Side-chain swaps in a minibinder against bacterial aspartate kinase

This site on bacterial aspartate kinase asks a binder to satisfy several kinds of chemistry at once. An exposed strand offers backbone hydrogen bonds, while the surrounding surface mixes nonpolar side chains with charged groups that are costly to bury without a partner. All structures here are predicted, and outcomes are computed from their interfaces rather than measured.

Target sequence: MLTLTILPEVLAICRLSTDEVVPAWTMLGEFVSITHTRDELSIVCATENVPPDVQADRGWRGLKVEGPLDLGLTGILASLANPLAAAQINLFAVATFDTDYLLVKEYNLARACETLRQAGHVVHQD

Starting 66-residue minibinder: GRRTLEAELSDGRVVTLEVDDDGNIVRIEAELEDDEVVEVVKMSRRITVALRDKNGIVAAATVENQ

Here is the predicted structure of the unmutated complex.
């Protein structure tokens, strides 16, 4: 049993050119995830602040796994992902040192929360 | 103004974050190998930094953005 909290912001997954500069508009919200590779800068941030010409997959909602998580635990991600997969709900996962965040499309949010609750998890509104 | 936060990872490497007066990240500097990824997540004032390769997270740090 895990406890999740629904993040209030609608999020976008943005693909930007690779450089070390983080655009200021990405930081206007509360949740930001920045992935820096040699080839790409990928940023998850509040949709409302993303310029219209930026390549982005919009309309995601975040579920924070309340933690801290014990890194020695097994099956944490599977216990969340398997029920969602069985319900045919796509997810995008962001794993951090402290905890995990699951992103689902906003049109799937209610169904995702019900699915997770039926699997024995607690889901809180922010 | 701008200031520098250094995240010393668990393997001794340093990822440098440049932040503005409000604590917003404006630049990330890291020396990466070809198959490495730096992931920086900010939630409120807390910043987590993970360095990952094809096998998963290989080093990490958490910094408080005051």
């Amino acid at each position: 049993m895990l406890t999740l909290t629904i993040l209030p912001e609608v999020l976008a997954i943005c693909r930007l050119s690779t450089d070390e500069v983080v655009p200021a508009w990405t930081m206007l919200g509360e949740f930001v995830s920045i992935t820096h590779t040699r080839d790409e800068l990928s940023i998850v941030c509040a949709t409302e602040n993303v310029p219209p010409d930026v390549q982005a997959d919009r309309g995601w909602r975040g579920l924070k796994v309340e933690g801290p998580l014990d890194l020695g635990l097994t099956g944490i991600l599977a216990s969340l992902a398997n029920p969602l997969a069985a319900a045919q709900i796509n997810l995008f996962a962001v794993a951090t040192f402290d905890t995990d965040y699951l992103l689902v499309k906003e049109y799937n949010l209610a169904r995702a929360c019900e699915t997770l609750r039926q699997a024995g998890h607690v889901v809180h509104q922010d | 103004g701008r200031r520098t936060l250094e995240a010393e990872l668990s393997d001794g490497r340093v990822v440098t974050l440049e932040v503005d007066d409000d604590g917003n990240i404006v630049r990330i500097e890291a020396e990466l190998e070809d198959d490495e990824v730096v992931e920086v997540v900010k939630m409120s004032r807390r910043i987590t930094v993970a360095l990952r390769d094809k096998n998963g997270i290989v080093a990490a740090a958490t910094v408080e953005n005051q």

Each trial makes swaps in the binder and is compared with the running best, initially the starting design. Swaps carry forward only when they improve on it.

Trial 1 is I28N+K42W+T48Y. Binder Ile28 pairs its backbone with target Glu20 and contacts Val22, Ile34 and His36. Binder Lys42 pairs with target Val32 and touches Met27, while binder Thr48 meets target Asp98. The variant is predicted to associate far less readily than the running best, with no reliable pose. Losing the nonpolar Ile28 may contribute, but so may either new aromatic ring.

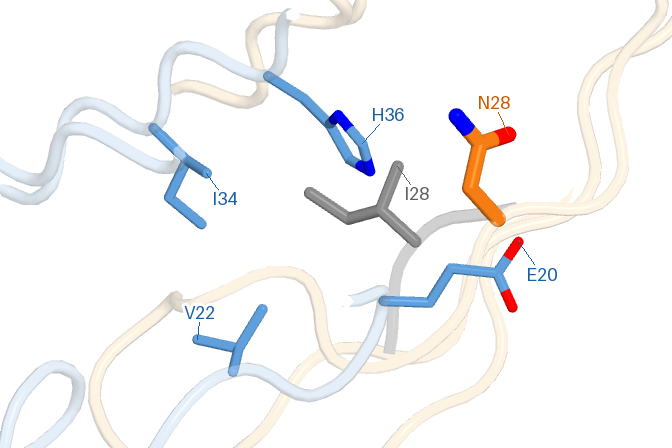
I28N overlaid on the earlier pose, with the old side chain gray, the new one orange, and target Glu20, Val22, Ile34 and His36 blue. Dashes in these pictures mark polar contacts in a single prediction; only those that persist from model to model count as bonds in the text.

Trial 2 is V37N+E39W. Binder Val37 rests against target Thr37, and binder Glu39 grazes target Ser33 to Thr35, Val94 and Ala95. With these swaps, the target is expected to be held far more weakly. No dependable complex emerges, perhaps because tryptophan crowds the paired strands or asparagine spoils a nonpolar contact.

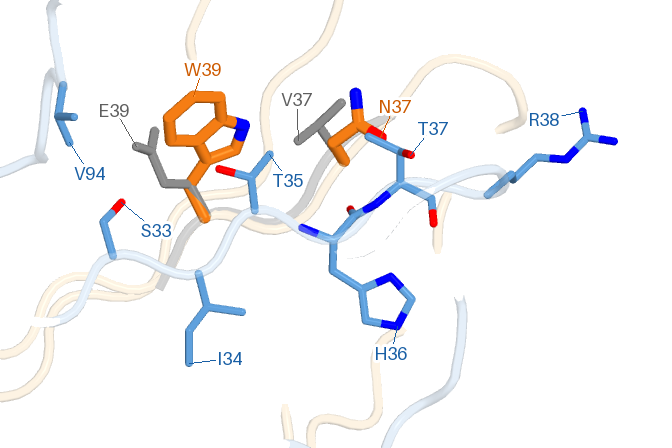
V37N+E39W overlaid on the earlier pose, beside target Ser33 to Arg38 and Val94.

Trial 3, I28P+V38I+M43T, revisits binder Ile28. Binder Val38 pairs with the backbone of target His36, and binder Met43 contacts target Glu30 and Phe31. In the prediction, the combination strongly disfavors complex formation. The binder's placement is uncertain. Proline cannot donate a backbone hydrogen bond, which makes it a suspect, although this trial does not isolate it.

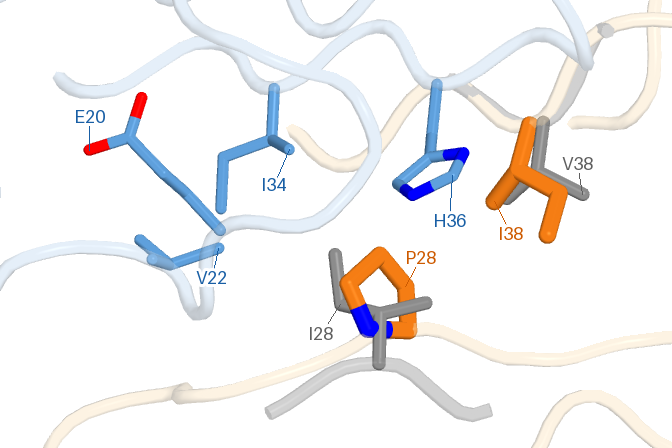
I28P+V38I with target Glu20, Val22, Ile34 and His36.

Trial 4 is T16I+E33I. Binder Thr16 has no consistent target contact, and binder Glu33, in a loop, only brushes target Arg38. Computed binding comes out far weaker than for the running best. No convincing pose remains, and the sparse original contacts do not explain the loss.

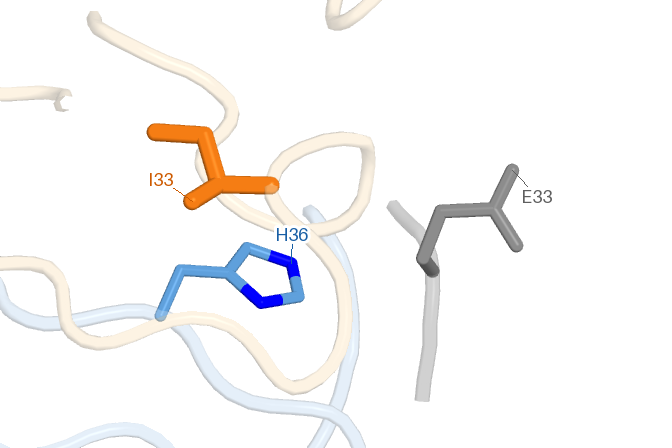
E33I overlaid on the earlier pose, near target His36.

Trial 5, A50T, changes an alanine in the binder's fifth strand that makes no regular contact with the target. The target is predicted to find this variant a tighter partner, and A50T is kept. Binder Thr50 lightly touches target Thr96 and Phe97. Binder Met43 gains contact with target Leu7, while binder Thr48 leaves target Asp98. The larger side chain may help fill a gap, though such light contact is thin evidence.

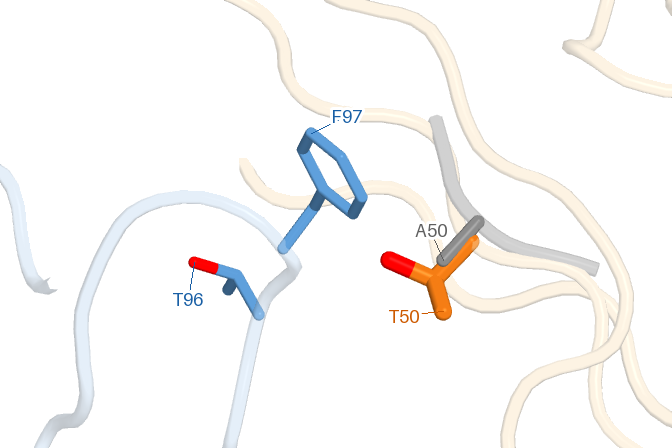
A50T beside target Thr96 and Phe97.

Trial 6 is L32F+E39D+V41K. Binder Leu32 lies against target His36 and Thr37, and binder Glu39 now hydrogen-bonds to target Ser33. Binder Val41 sits among target Phe31, Ser33, Thr96 and Tyr101. Predicted affinity stands far below that of the running best, and the pose is unresolved. Burying a lysine charge in the partly aromatic pocket is one plausible cause.

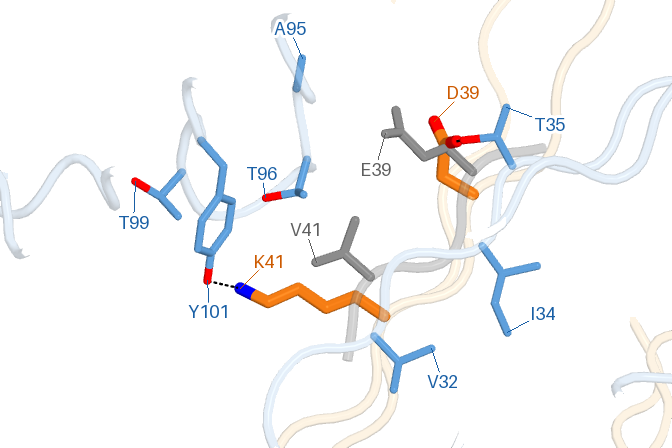
E39D+V41K near target Val32, Ile34, Thr35, Thr96 and Tyr101.

Trial 7, K42I, replaces the binder lysine that touches target Met27 and pairs with target Val32. The variant is modelled as associating less readily. Isoleucine keeps both interactions and adds packing against Val32, but binder Ser44 loses a backbone hydrogen bond to target Glu30. A branched side chain may suit this end of the strand less well than a long, flexible, positive one.

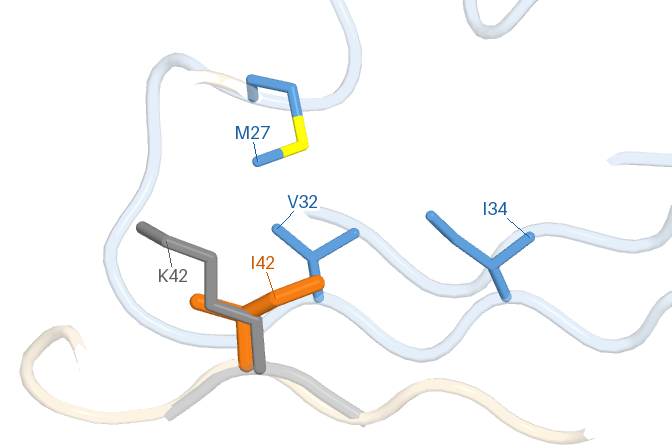
K42I with target Met27, Val32 and Ile34.

Trial 8 is V41I+M43T. Binder Val41 occupies its pocket beside target Phe31, and binder Met43 contacts target Leu7 and Phe31. Should these swaps be adopted, the predicted hold on the target is far weaker. Binder Ile41 trades target Phe31 for Val94, and binder Thr43 only skims the surface. Hydrogen bonds to target Ser33 and Glu30 also disappear. Both positions lose packing on Phe31, which may explain much of the drop.

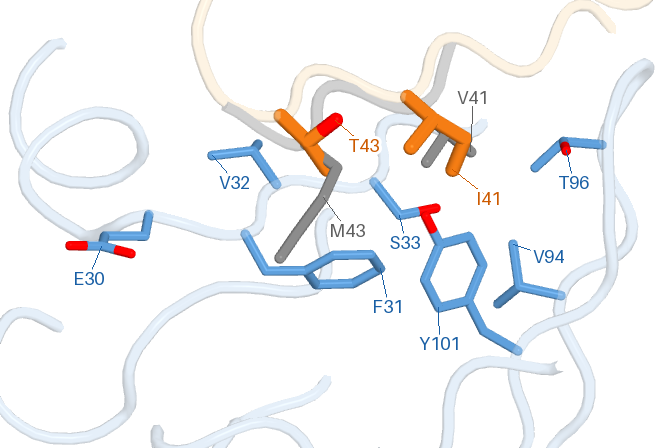
V41I+M43T near target Glu30, Phe31, Ser33, Val94, Thr96 and Tyr101.

Trial 9 is R27T+L32I. Binder Arg27 lies against target Glu20 in a salt bridge, and binder Leu32 contacts target His36 and Thr37. The pair seems, by computation, to disfavor complex formation strongly. No trustworthy pose results. Threonine cannot keep the salt bridge, but the reshaped loop side chain could also matter.

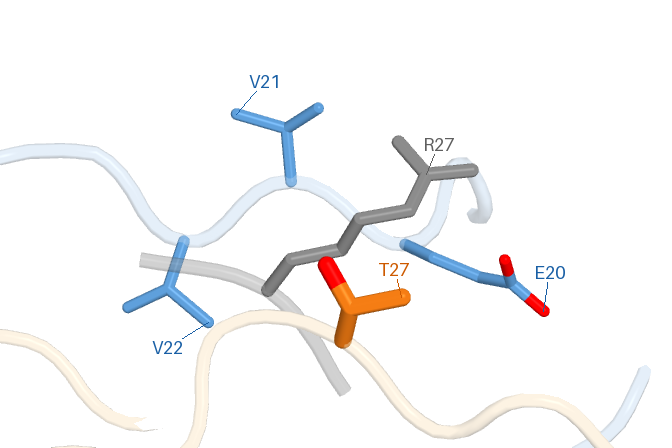
R27T overlaid on the earlier pose, beside target Glu20, Val21 and Val22.

Trial 10 is E29R+E39T+K42R. Binder Glu29 sits against the like-charged target Glu20, binder Glu39 bonds to target Ser33, and binder Lys42 meets target Met27 and Val32. Modelled binding comes out stronger, so all three swaps join the running best. Binder Arg29 forms a salt bridge with target Glu20, and binder Thr39 hydrogen-bonds to target Thr35. Binder Arg42 keeps the strand pairing and bonds to the backbone of target Met27 and Gly29. Elsewhere, binder Val38 gains packing on target His36, while the contact with target Leu7 and the bond from binder Ser44 lapse. Turning repulsion into attraction and supplying donors to backbone carbonyls both look helpful, but their shares cannot be separated.

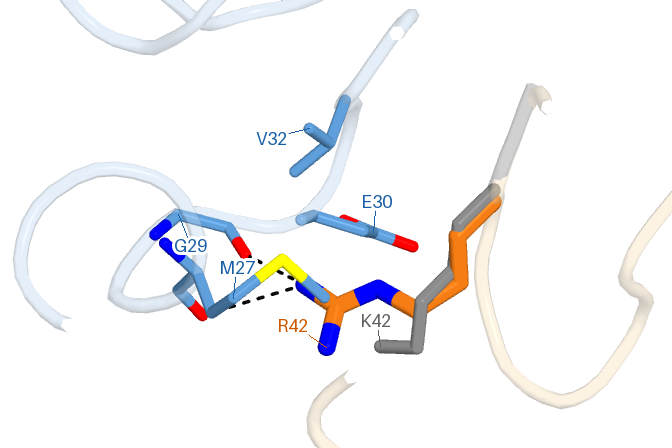
K42R with target Met27, Gly29, Glu30 and Val32.

Trial 11, M43F, replaces the binder methionine lying on target Glu30 and Phe31. Predicted affinity stands about level with that of the running best, so methionine stays. Phenylalanine retains both contacts and reaches target Leu7 and Lys64. Either large nonpolar side chain apparently covers this patch adequately.

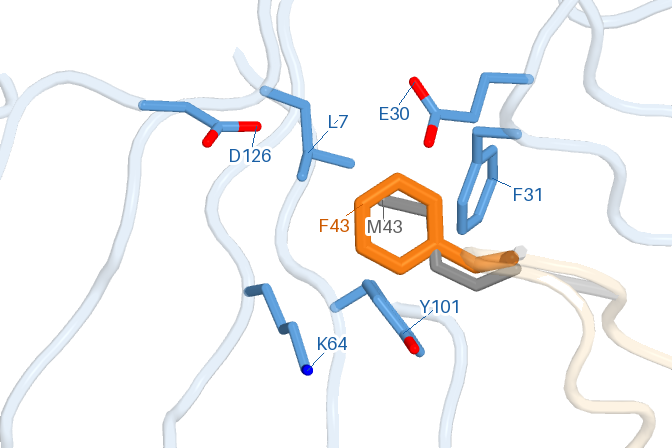
M43F among target Leu7, Glu30, Phe31, Lys64 and Tyr101.

Trial 12 is I28P alone, where binder Ile28 pairs with target Glu20 and contacts Val22 and Ile34. The variant is predicted to associate far less readily. Proline loses the backbone hydrogen bond and most of the packing, and binder Arg27 loses its salt bridge to target Glu20. Removing the amide hydrogen probably disturbs the fit of neighboring residues too.

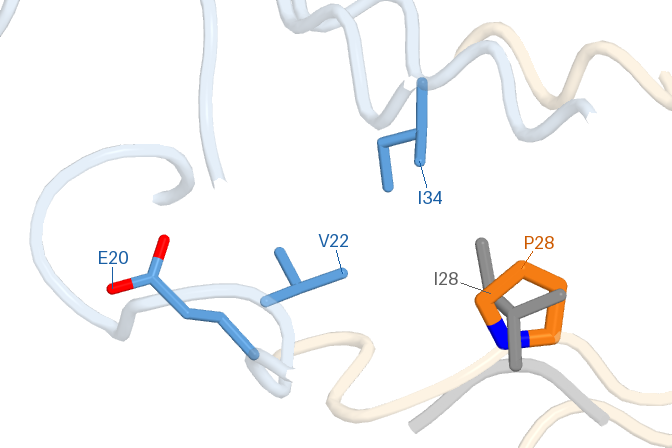
I28P with target Glu20, Val22 and Ile34.

Trial 13, V38E, changes the binder valine that both pairs with and leans on target His36. With this swap, the target is expected to be held more weakly. Glutamate preserves the backbone bond but loses the packing, and binder Arg29 no longer packs against target Glu20. The carboxylate may prefer solvent to lying against the histidine.

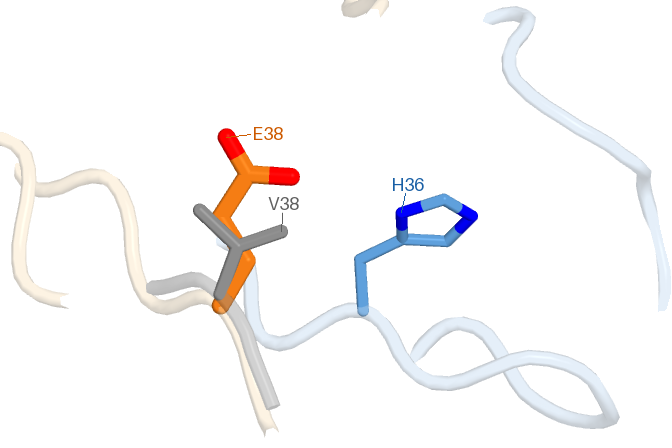
V38E beside target His36.

Trial 14, M43N, returns to the binder's contact with target Glu30 and Phe31. The swap is predicted to disfavor complex formation. Asparagine makes only glancing contact with target Glu30, Lys64 and Tyr101. It is probably too short and polar to cover Phe31 as methionine and phenylalanine do.

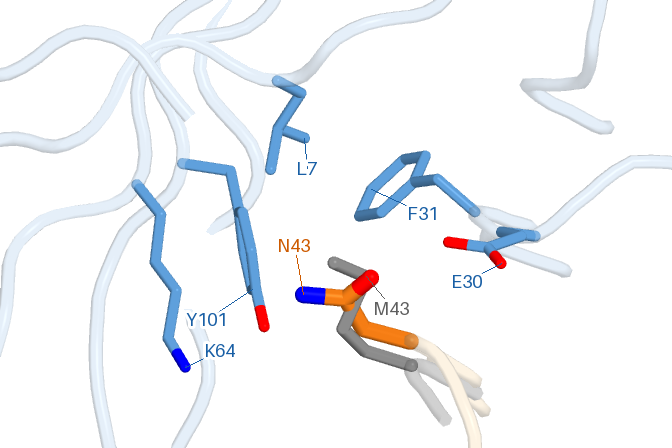
M43N among target Leu7, Glu30, Phe31, Lys64 and Tyr101.

Trial 15, V40I, enlarges the binder valine whose backbone pairs with target Ile34. The target is predicted to find this variant a looser partner. The pairing survives, but target His36 now contacts binder Ile28 and loses its packing with binder Val38. The added bulk may nudge neighboring side chains out of place.

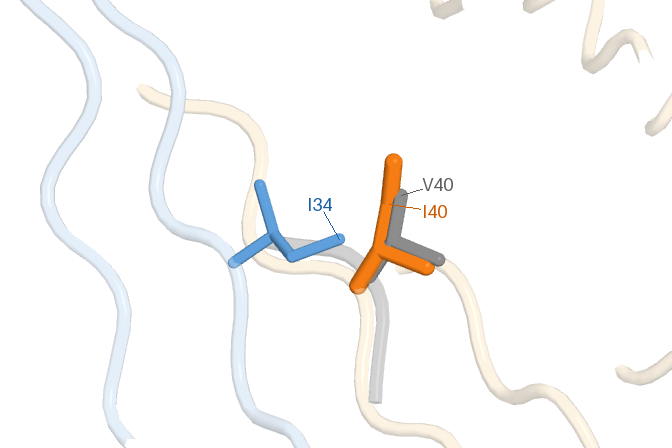
V40I beside target Ile34.

Trial 16 is V38R+V41I+R46P. Binder Val38 meets target His36, binder Val41 contacts target Phe31, Ser33 and Thr96, and binder Arg46 forms a salt bridge with target Asp98. Computed affinity stands far below that of the running best, without a credible pose. Proline removes the bridging charge and may distort the fifth strand. Isoleucine may also fit poorly, as trial 8 suggests.

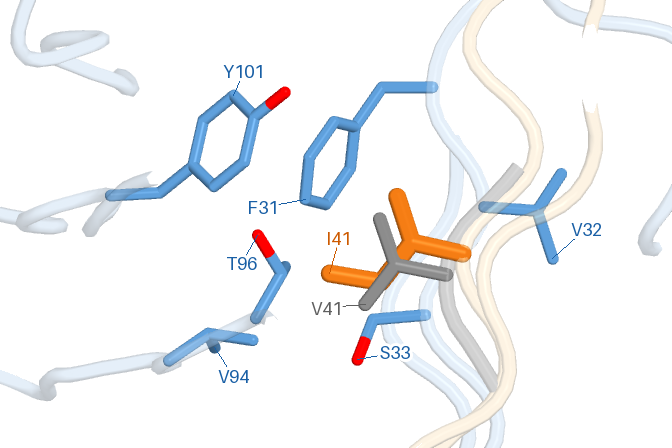
V41I near target Phe31, Ser33, Val94, Thr96 and Tyr101.

Trial 17 is V38R+E64Y. Binder Val38 again starts against target His36, while binder Glu64, in the sixth strand, has no lasting target contact. The variant is predicted to associate more readily and becomes the running best. Binder Arg38 keeps the pairing and packing and adds a hydrogen bond to target His36. Binder Leu32 gains contact with that histidine, and binder Arg42 bonds to the backbone of target Glu30. Since binder Tyr64 makes no steady contact, arginine is the likelier contributor, though neither swap is tested alone.

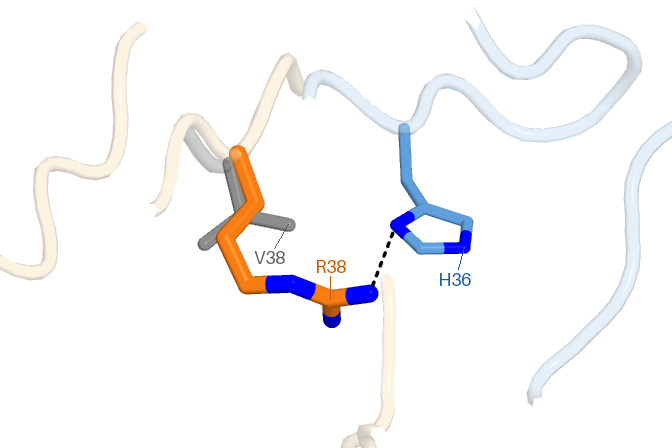
V38R beside target His36.

Trial 18, V40Y, places an aromatic ring where binder Val40 pairs with target Ile34. Should it be adopted, the modelled hold on the target is far weaker. Tyrosine keeps the pairing and packs against Ile34, but binder Ile28 loses that same contact. The salt bridge from binder Arg29 and the extra hydrogen bond from binder Arg38 also vanish, despite new packing elsewhere. As with isoleucine, added volume seems to disturb the neighbors.

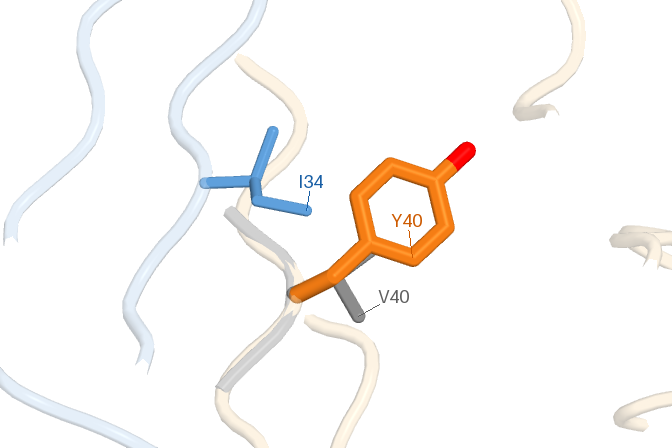
V40Y beside target Ile34.

The best design overall carries E29R+V38R+E39T+K42R+A50T+E64Y and is predicted to bind far better than the start, with a confidently modelled interface.

Final sequence: GRRTLEAELSDGRVVTLEVDDDGNIVRIRAELEDDEVRTVVRMSRRITVTLRDKNGIVAAATVYNQ

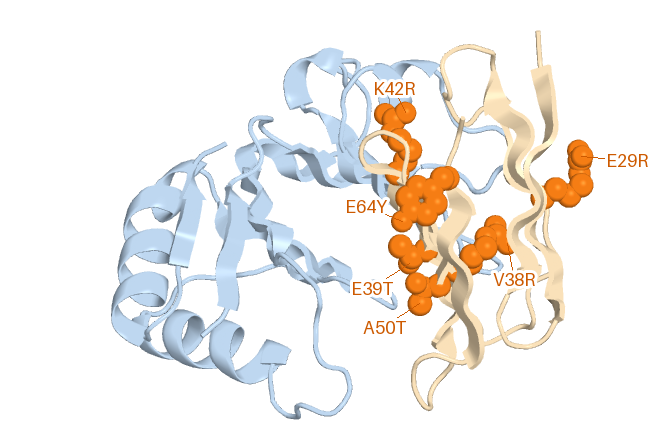
The whole final complex, with the target pale blue, the binder pale orange, and side chains that differ from the start as orange spheres.

The predictions favor a binder that preserves backbone pairing along two strands: binder positions 26 and 28 with target Val22 and Glu20, and binder positions 38, 40 and 42 with target His36, Ile34 and Val32. The binder's nonpolar side chains need a close fit, with isoleucine at 28, compact valines at 40 and 41, and methionine or phenylalanine at 43 to cover target Phe31.

Around this core, the favored design places arginines at binder positions 27 and 29 facing target Glu20, at 38 facing His36, at 42 facing the backbone around Gly29, and at 46 facing Asp98. It also has threonine at binder position 39, bonded to target Thr35, and at 50, near target Thr96 and Phe97. Of the retained swaps, only A50T is supported in isolation.

On the binder, the predictions argue against proline at 28, an acid at 38, extra bulk at 40, isoleucine at 42 and a short polar side chain at 43. New packing brings no predicted gain here when it comes at the cost of neighboring hydrogen bonds and salt bridges.